Student: The site includes a tryptophan on a strand of the target, the major membrane immunogen, a membrane-anchored lipoprotein from Polynucleobacter. The binder is a nanobody, numbered sequentially rather than by an antibody scheme.

Target: MNKYTILIMLFSTCLIAACSKSDNTKLSAEKSLELSKKCSDQSIIAFKQLGFKVGTTDFYENHYNNKLNKCFILIQSPIATASANKQLIDAFELKSYAYWEVRFDNKKLENAFQVCEITIPNEPKKLCKSADDFDKFVSAYMNE

Starting nanobody: EVQLVESGGGLVQAGGSLRLSCVASGITISNHFLAWYRQPPGNERDWVATISSKITVYADSVKGRFTVSRDNAKNTLYLQMNSLEPEDTATYYCWDFNTVIWGQGTLVTVSS

Here is the predicted structure of the unmutated complex.
Amino acid sequence: MNKYTILIMLFSTCLIAACSKSDNTKLSAEKSLELSKKCSDQSIIAFKQLGFKVGTTDFYENHYNNKLNKCFILIQSPIATASANKQLIDAFELKSYAYWEVRFDNKKLENAFQVCEITIPNEPKKLCKSADDFDKFVSAYMNE
Amino acid sequence: EVQLVESGGGLVQAGGSLRLSCVASGITISNHFLAWYRQPPGNERDWVATISSKITVYADSVKGRFTVSRDNAKNTLYLQMNSLEPEDTATYYCWDFNTVIWGQGTLVTVSS
Repeated sequence: MNKYTILIMLFSTCLIAACSKSDNTKLSAEKSLELSKKCSDQSIIAFKQLGFKVGTTDFYENHYNNKLNKCFILIQSPIATASANKQLIDAFELKSYAYWEVRFDNKKLENAFQVCEITIPNEPKKLCKSADDFDKFVSAYMNE
Repeated sequence: EVQLVESGGGLVQAGGSLRLSCVASGITISNHFLAWYRQPPGNERDWVATISSKITVYADSVKGRFTVSRDNAKNTLYLQMNSLEPEDTATYYCWDFNTVIWGQGTLVTVSS
């Protein structure tokens, strides 16, 4: 083989590899955006299916967790006559992962108490201690 | 010691304004569900407003007149009360849902 044949092969390989890497990076970013949009769209559906209404005191945020390949919705209900609560739910399967509430009577706030549960599907239910424990647990799902 | 301390209450004429403060010590309230409640003389405690990280909600009776805000640097919850009416006369309490604590209250009297 002559010098020009070797150069052509090396040049062609480098061009293909460089082009392939650029295309894969753009495709990965587009896929991530697509998954985030699907998660956002599903989160509105899940919110309504769970009996919540847009434009009320109840609200949510959503996150597509790439490590778990799951869409999560964190629903927060800051006002009710008997409880205020937060729920972490798989937005497609509608399965609860965690639940925190304070149960109270507006007229007898001194009797208020907390419920804090970790309910990962197919695992035994666990108790958490507080809203801070709930928030720490939820952070792994909503920020990764 | 963990405390919530309300202040800023007083006597005000109808149509007037007051700003209440709730200073927290011993805890950081920056990400908490916090609320204002009030207890009119001789009556039961009523919910006024709740603030979270993303949304603030008000009882219908105060909506448009009262504003809740939070200053994380001062660890303080505020209630701005405008267009006060005699029916707003009450002891006002701040409440932290995350720790299930409340303050001793501050009295607001609105005269006719």

Tutor: That is target W100, which meets binder F33 in CDR1. CDR2 lies against target F59 and P78, and CDR3 against target V102, F104 and A112. All structures and binding outcomes here are predictions, with no measurements behind them.

Student: Does the F33R, S53L variant bind less well than the starting design?

Tutor: Yes, it is predicted to bind far less well, and has no reliable pose. Binder F33 rests on target Q76, P78, K86 and W100, while S53 in CDR2 has no steady partner. Arginine may be unwelcome beside the positive K86.

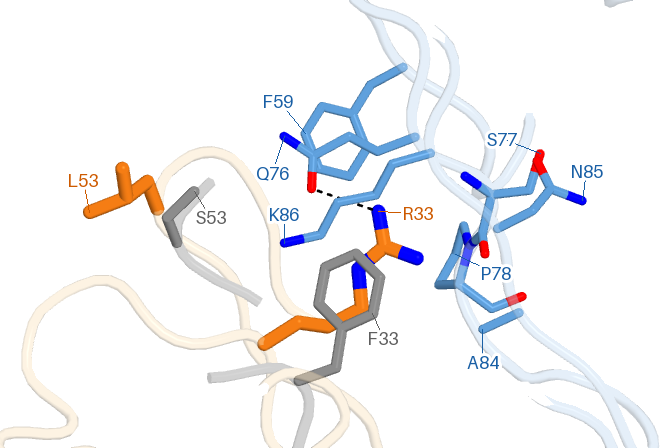
F33R and S53L near target Q76, P78 and K86, with old side chains gray, new ones orange and target residues blue. Dashes in these pictures mark polar contacts in a single prediction; only those that persist from model to model count as bonds in the text.

Student: Should I expect N31H with V100W to boost binding?

Tutor: No, expect a steep decline. Binder N31 in CDR1 only grazes target D135, and V100 in CDR3 sits against target A112 and Q114. Tryptophan may be too bulky there, but the variant cannot be placed with confidence.

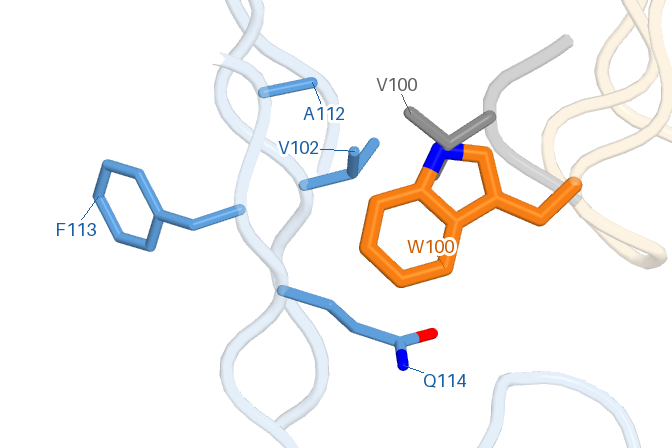
V100W beside target V102, A112, F113 and Q114.

Student: If I introduce F97M and N98Y in CDR3, what happens to binding?

Tutor: Predicted binding increases, making this the running best. Binder N98 touches only target A131; tyrosine keeps that contact, lies against target K86 and W100, and hydrogen-bonds to K86. Binder M97 merely brushes target A84, V102 and F104, where phenylalanine packs. Tyrosine looks like the source of the gain, but the mutations come together.

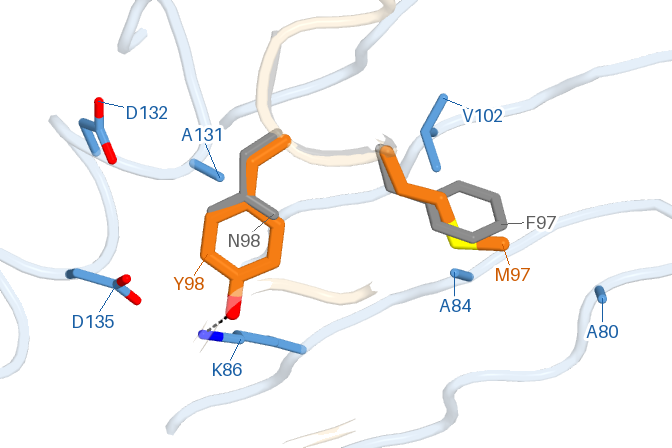
N98Y and F97M among target A84, K86, V102 and A131.

Student: Does the F33W, V57I variant bind less well than the running best?

Tutor: No, it is predicted to bind better, and both mutations carry forward. The larger ring keeps phenylalanine's contacts and adds target S77 and N85. In CDR2, isoleucine reaches beyond target T57 to P78 and I79. Both plausibly bury more surface. Hydrogen bonds also appear from binder S53 to target Q76 and from binder Y98 to target D135.

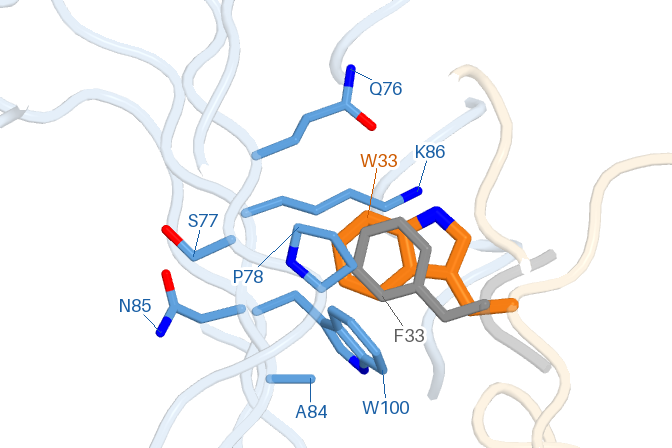
F33W with target Q76, S77, P78, N85, K86 and W100.

Student: Should I expect a boost from T50A and S52G in CDR2?

Tutor: No, expect a large drop. Binder T50 touches target I79, and S52 touches target P78; neither smaller replacement holds a contact. The hydrogen bond from binder S53 and some packing by K54 and I55 also go, perhaps because glycine loosens the loop.

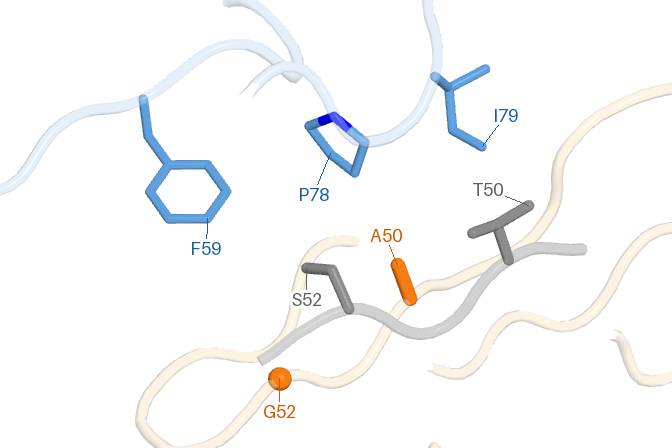
T50A and S52G near target F59, P78 and I79.

Student: Suppose I introduce K54R and Y98N. What happens?

Tutor: Predicted binding falls sharply. Arginine in CDR2 lies on target F59 just as lysine does. Asparagine keeps only target A131, giving up tyrosine's hydrogen bonds and its packing on target K86 and W100, which seems the likelier cause.

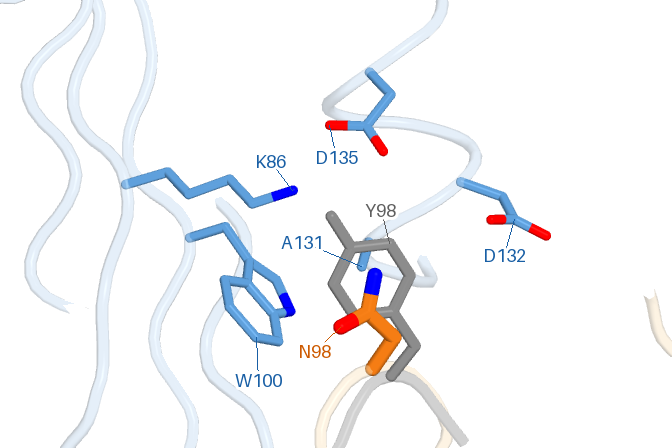
Y98N beside target K86, W100, A131 and D135.

Student: Does the S53P, M97T variant bind less well than the running best?

Tutor: Yes, far less well in the prediction. Proline lacks the hydroxyl that serine offers target Q76. Binder M97 by now rests on target V102 and F104, and the shorter, more polar threonine hardly reaches that hydrophobic patch. Either loss could matter.

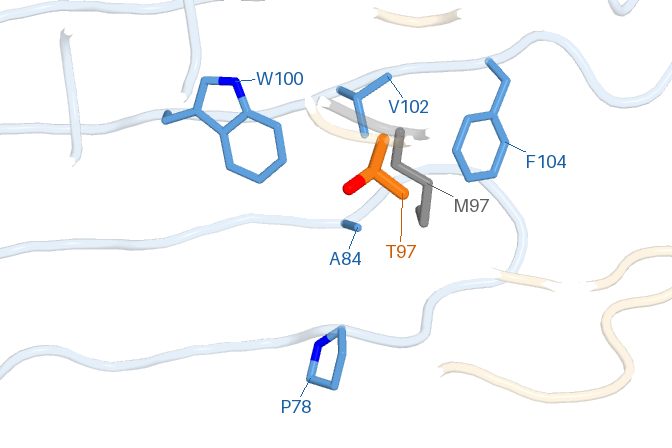
M97T near target W100, V102 and F104.

Student: Should I expect S53N with V100L to boost binding?

Tutor: Yes, a boost is predicted, and this becomes the running best. Leucine keeps valine's contacts with target A112 and Q114 and adds V102 and F113. Asparagine loses the hydrogen bond to target Q76 and only skims the surface, so the added hydrophobic packing may outweigh that loss.

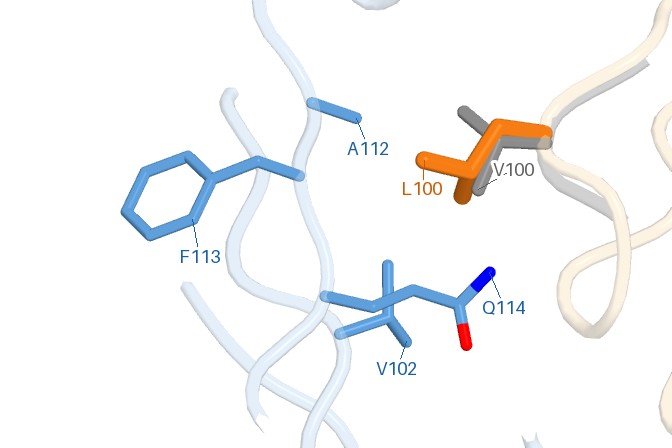
V100L among target V102, A112, F113 and Q114.

Student: What happens to binding if I introduce W33M and L100Y?

Tutor: Modelled binding decreases greatly, leaving no trustworthy pose to inspect. Methionine probably cannot cover tryptophan's broad footprint around target P78, K86 and W100, and tyrosine may crowd leucine's place beside target A112.

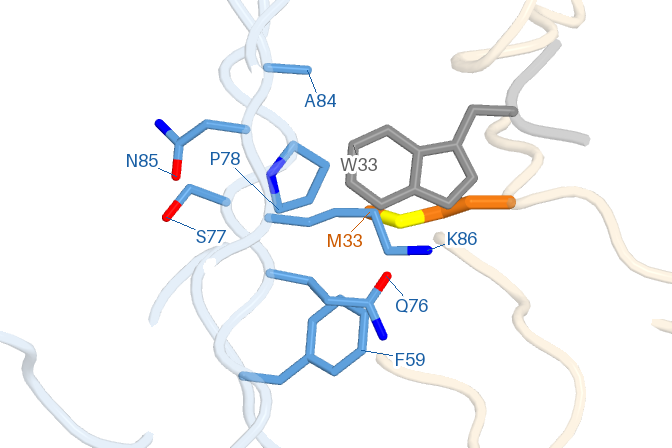
W33M near target Q76, P78, A84 and K86.

Student: Does the W33Y, Y98H variant bind less well than the running best?

Tutor: Yes, it is predicted to bind less well. Binder Y33 gains a hydrogen bond to target Q76 but loses S77 and N85. Binder H98 still meets target W100, A131 and Q114, yet bonds to neither K86 nor D135. Both smaller rings seem short of reach.

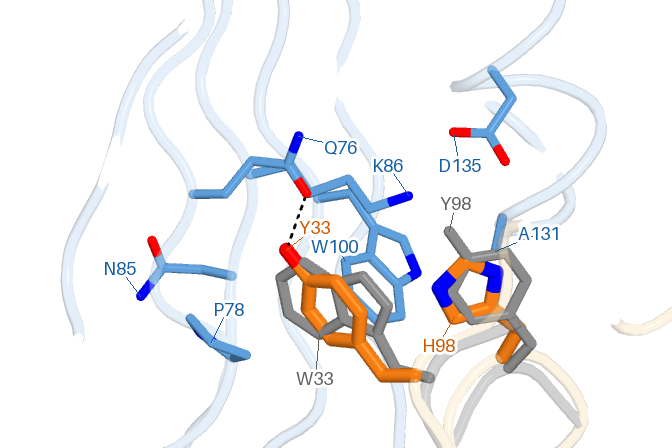
W33Y and Y98H with target Q76, K86, W100 and D135.

Student: Should I expect S52W and I55V to improve binding?

Tutor: No, expect a decline. Tryptophan touches only target P78, as serine does, while valine loses isoleucine's hold on target T57, F59 and P78. Binder N53 gains a hydrogen bond to target Q76, but binder K54 and I57 lose packing, suggesting a less snug CDR2.

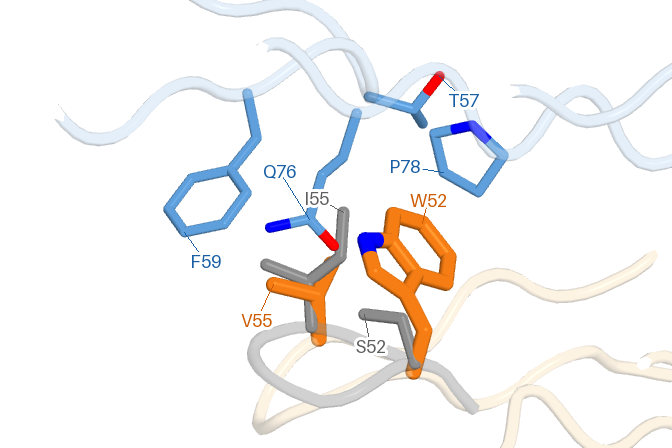
S52W and I55V beside target T57, F59 and P78.

Student: Say I introduce N53R and L100G. How does binding respond?

Tutor: It is predicted to drop steeply. Arginine finds no steady partner, where asparagine has only faint ones. Glycine strips away leucine's packing, leaving a trace of contact with target A112 and probably a gap. Binder framework residue Y37 also loses its hydrogen bond to target N106.

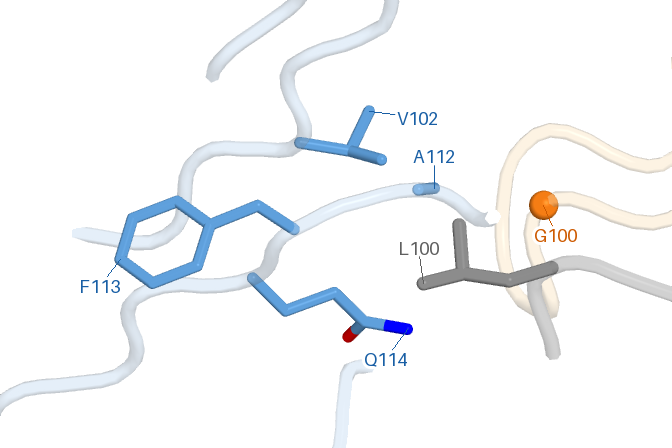
L100G beside target V102, A112, F113 and Q114.

Student: Does the N53T, Y98N variant bind less well than the running best?

Tutor: Yes, computed binding is weaker. Threonine, like the asparagine it replaces, scarcely meets the target. Binder N98 retains target A131 and the backbone hydrogen bond to Q114, but loses K86, W100 and D135. That again suggests tyrosine's ring and hydroxyl matter.

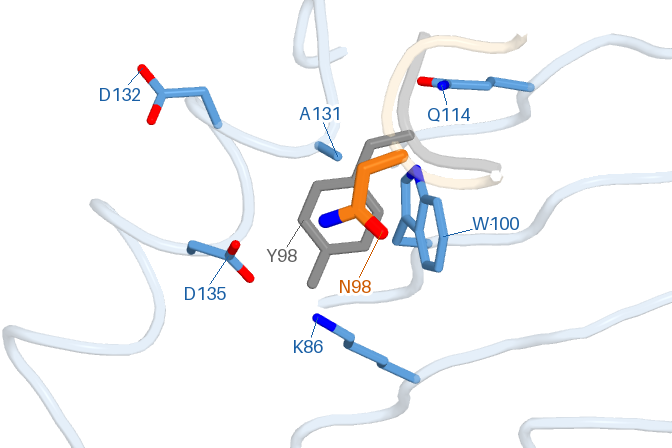
Y98N near target K86, W100, Q114 and D135.

Student: Should I expect a boost from H32Y and W33H in CDR1?

Tutor: No, expect a large decline, with no dependable pose. The mutations replace a histidine that hydrogen-bonds to target D132 and shrink the broad ring lying against target P78 and W100. Either could unseat the loop.

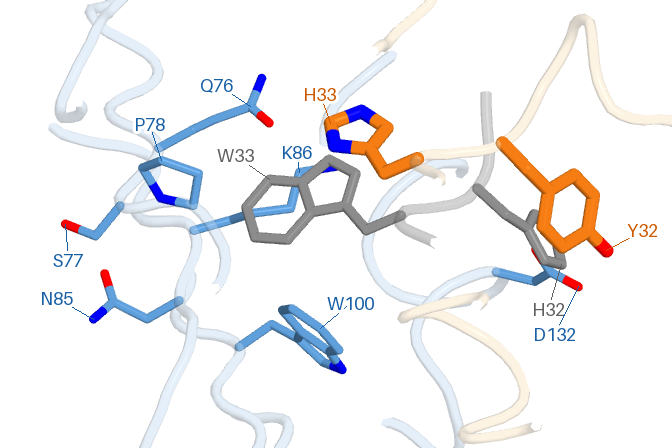
W33H and H32Y among target P78, K86, W100 and D132.

Student: What happens if I introduce S52K and I55L?

Tutor: Predicted binding decreases sharply. Where serine touches target P78, lysine brings a positive charge near target K86, probably repelling it. Leucine keeps target F59 but loses T57 and P78, and binder Y98 stops packing against target K86.

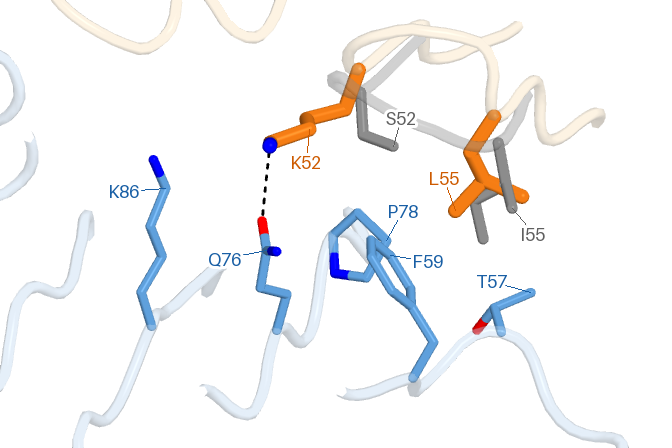
I55L and S52K near target T57, F59, P78 and K86.

Student: Which design comes out best overall?

Tutor: The one carrying F33W, S53N, V57I, F97M, N98Y and V100L. It is predicted to bind far better than the start, with a confidently modelled interface.

Its sequence: EVQLVESGGGLVQAGGSLRLSCVASGITISNHWLAWYRQPPGNERDWVATISNKITIYADSVKGRFTVSRDNAKNTLYLQMNSLEPEDTATYYCWDMYTLIWGQGTLVTVSS

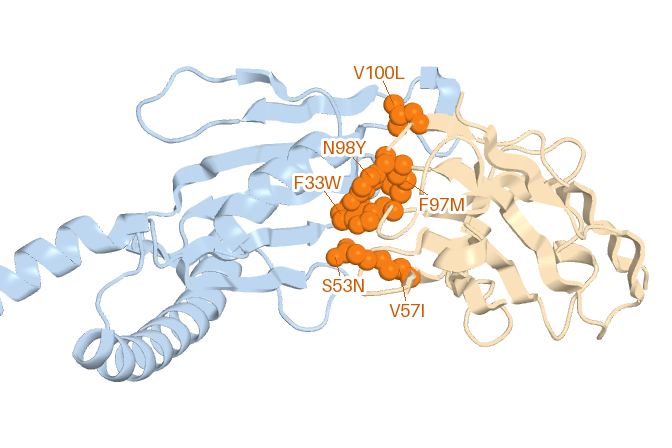
The whole final complex, with the target pale blue, the binder pale orange and side chains that differ from the start as orange spheres.

Student: So what does this target want from a binder?

Tutor: The mutations come in pairs, so each position's preference is an inference. The predictions favor two large aromatics against target K86 and W100: tryptophan at binder position 33 for broad packing, and tyrosine at 98 for hydrogen bonds to target K86 and D135. They also favor aliphatic side chains, with leucine at binder 100 beside target V102 and F113, and isoleucines at 55 and 57 over target T57 and P78.

Binder W95 and M97 cover target V102 and F104, while binder H32, Y37, E44 and K54 supply polar partners for target D132, N106, K107 and E61, respectively. The predictions favor keeping binder T50 and S52, and avoiding positive charge near target K86, smaller side chains at binder 33 or 98, and either glycine or a bulky aromatic at binder 100.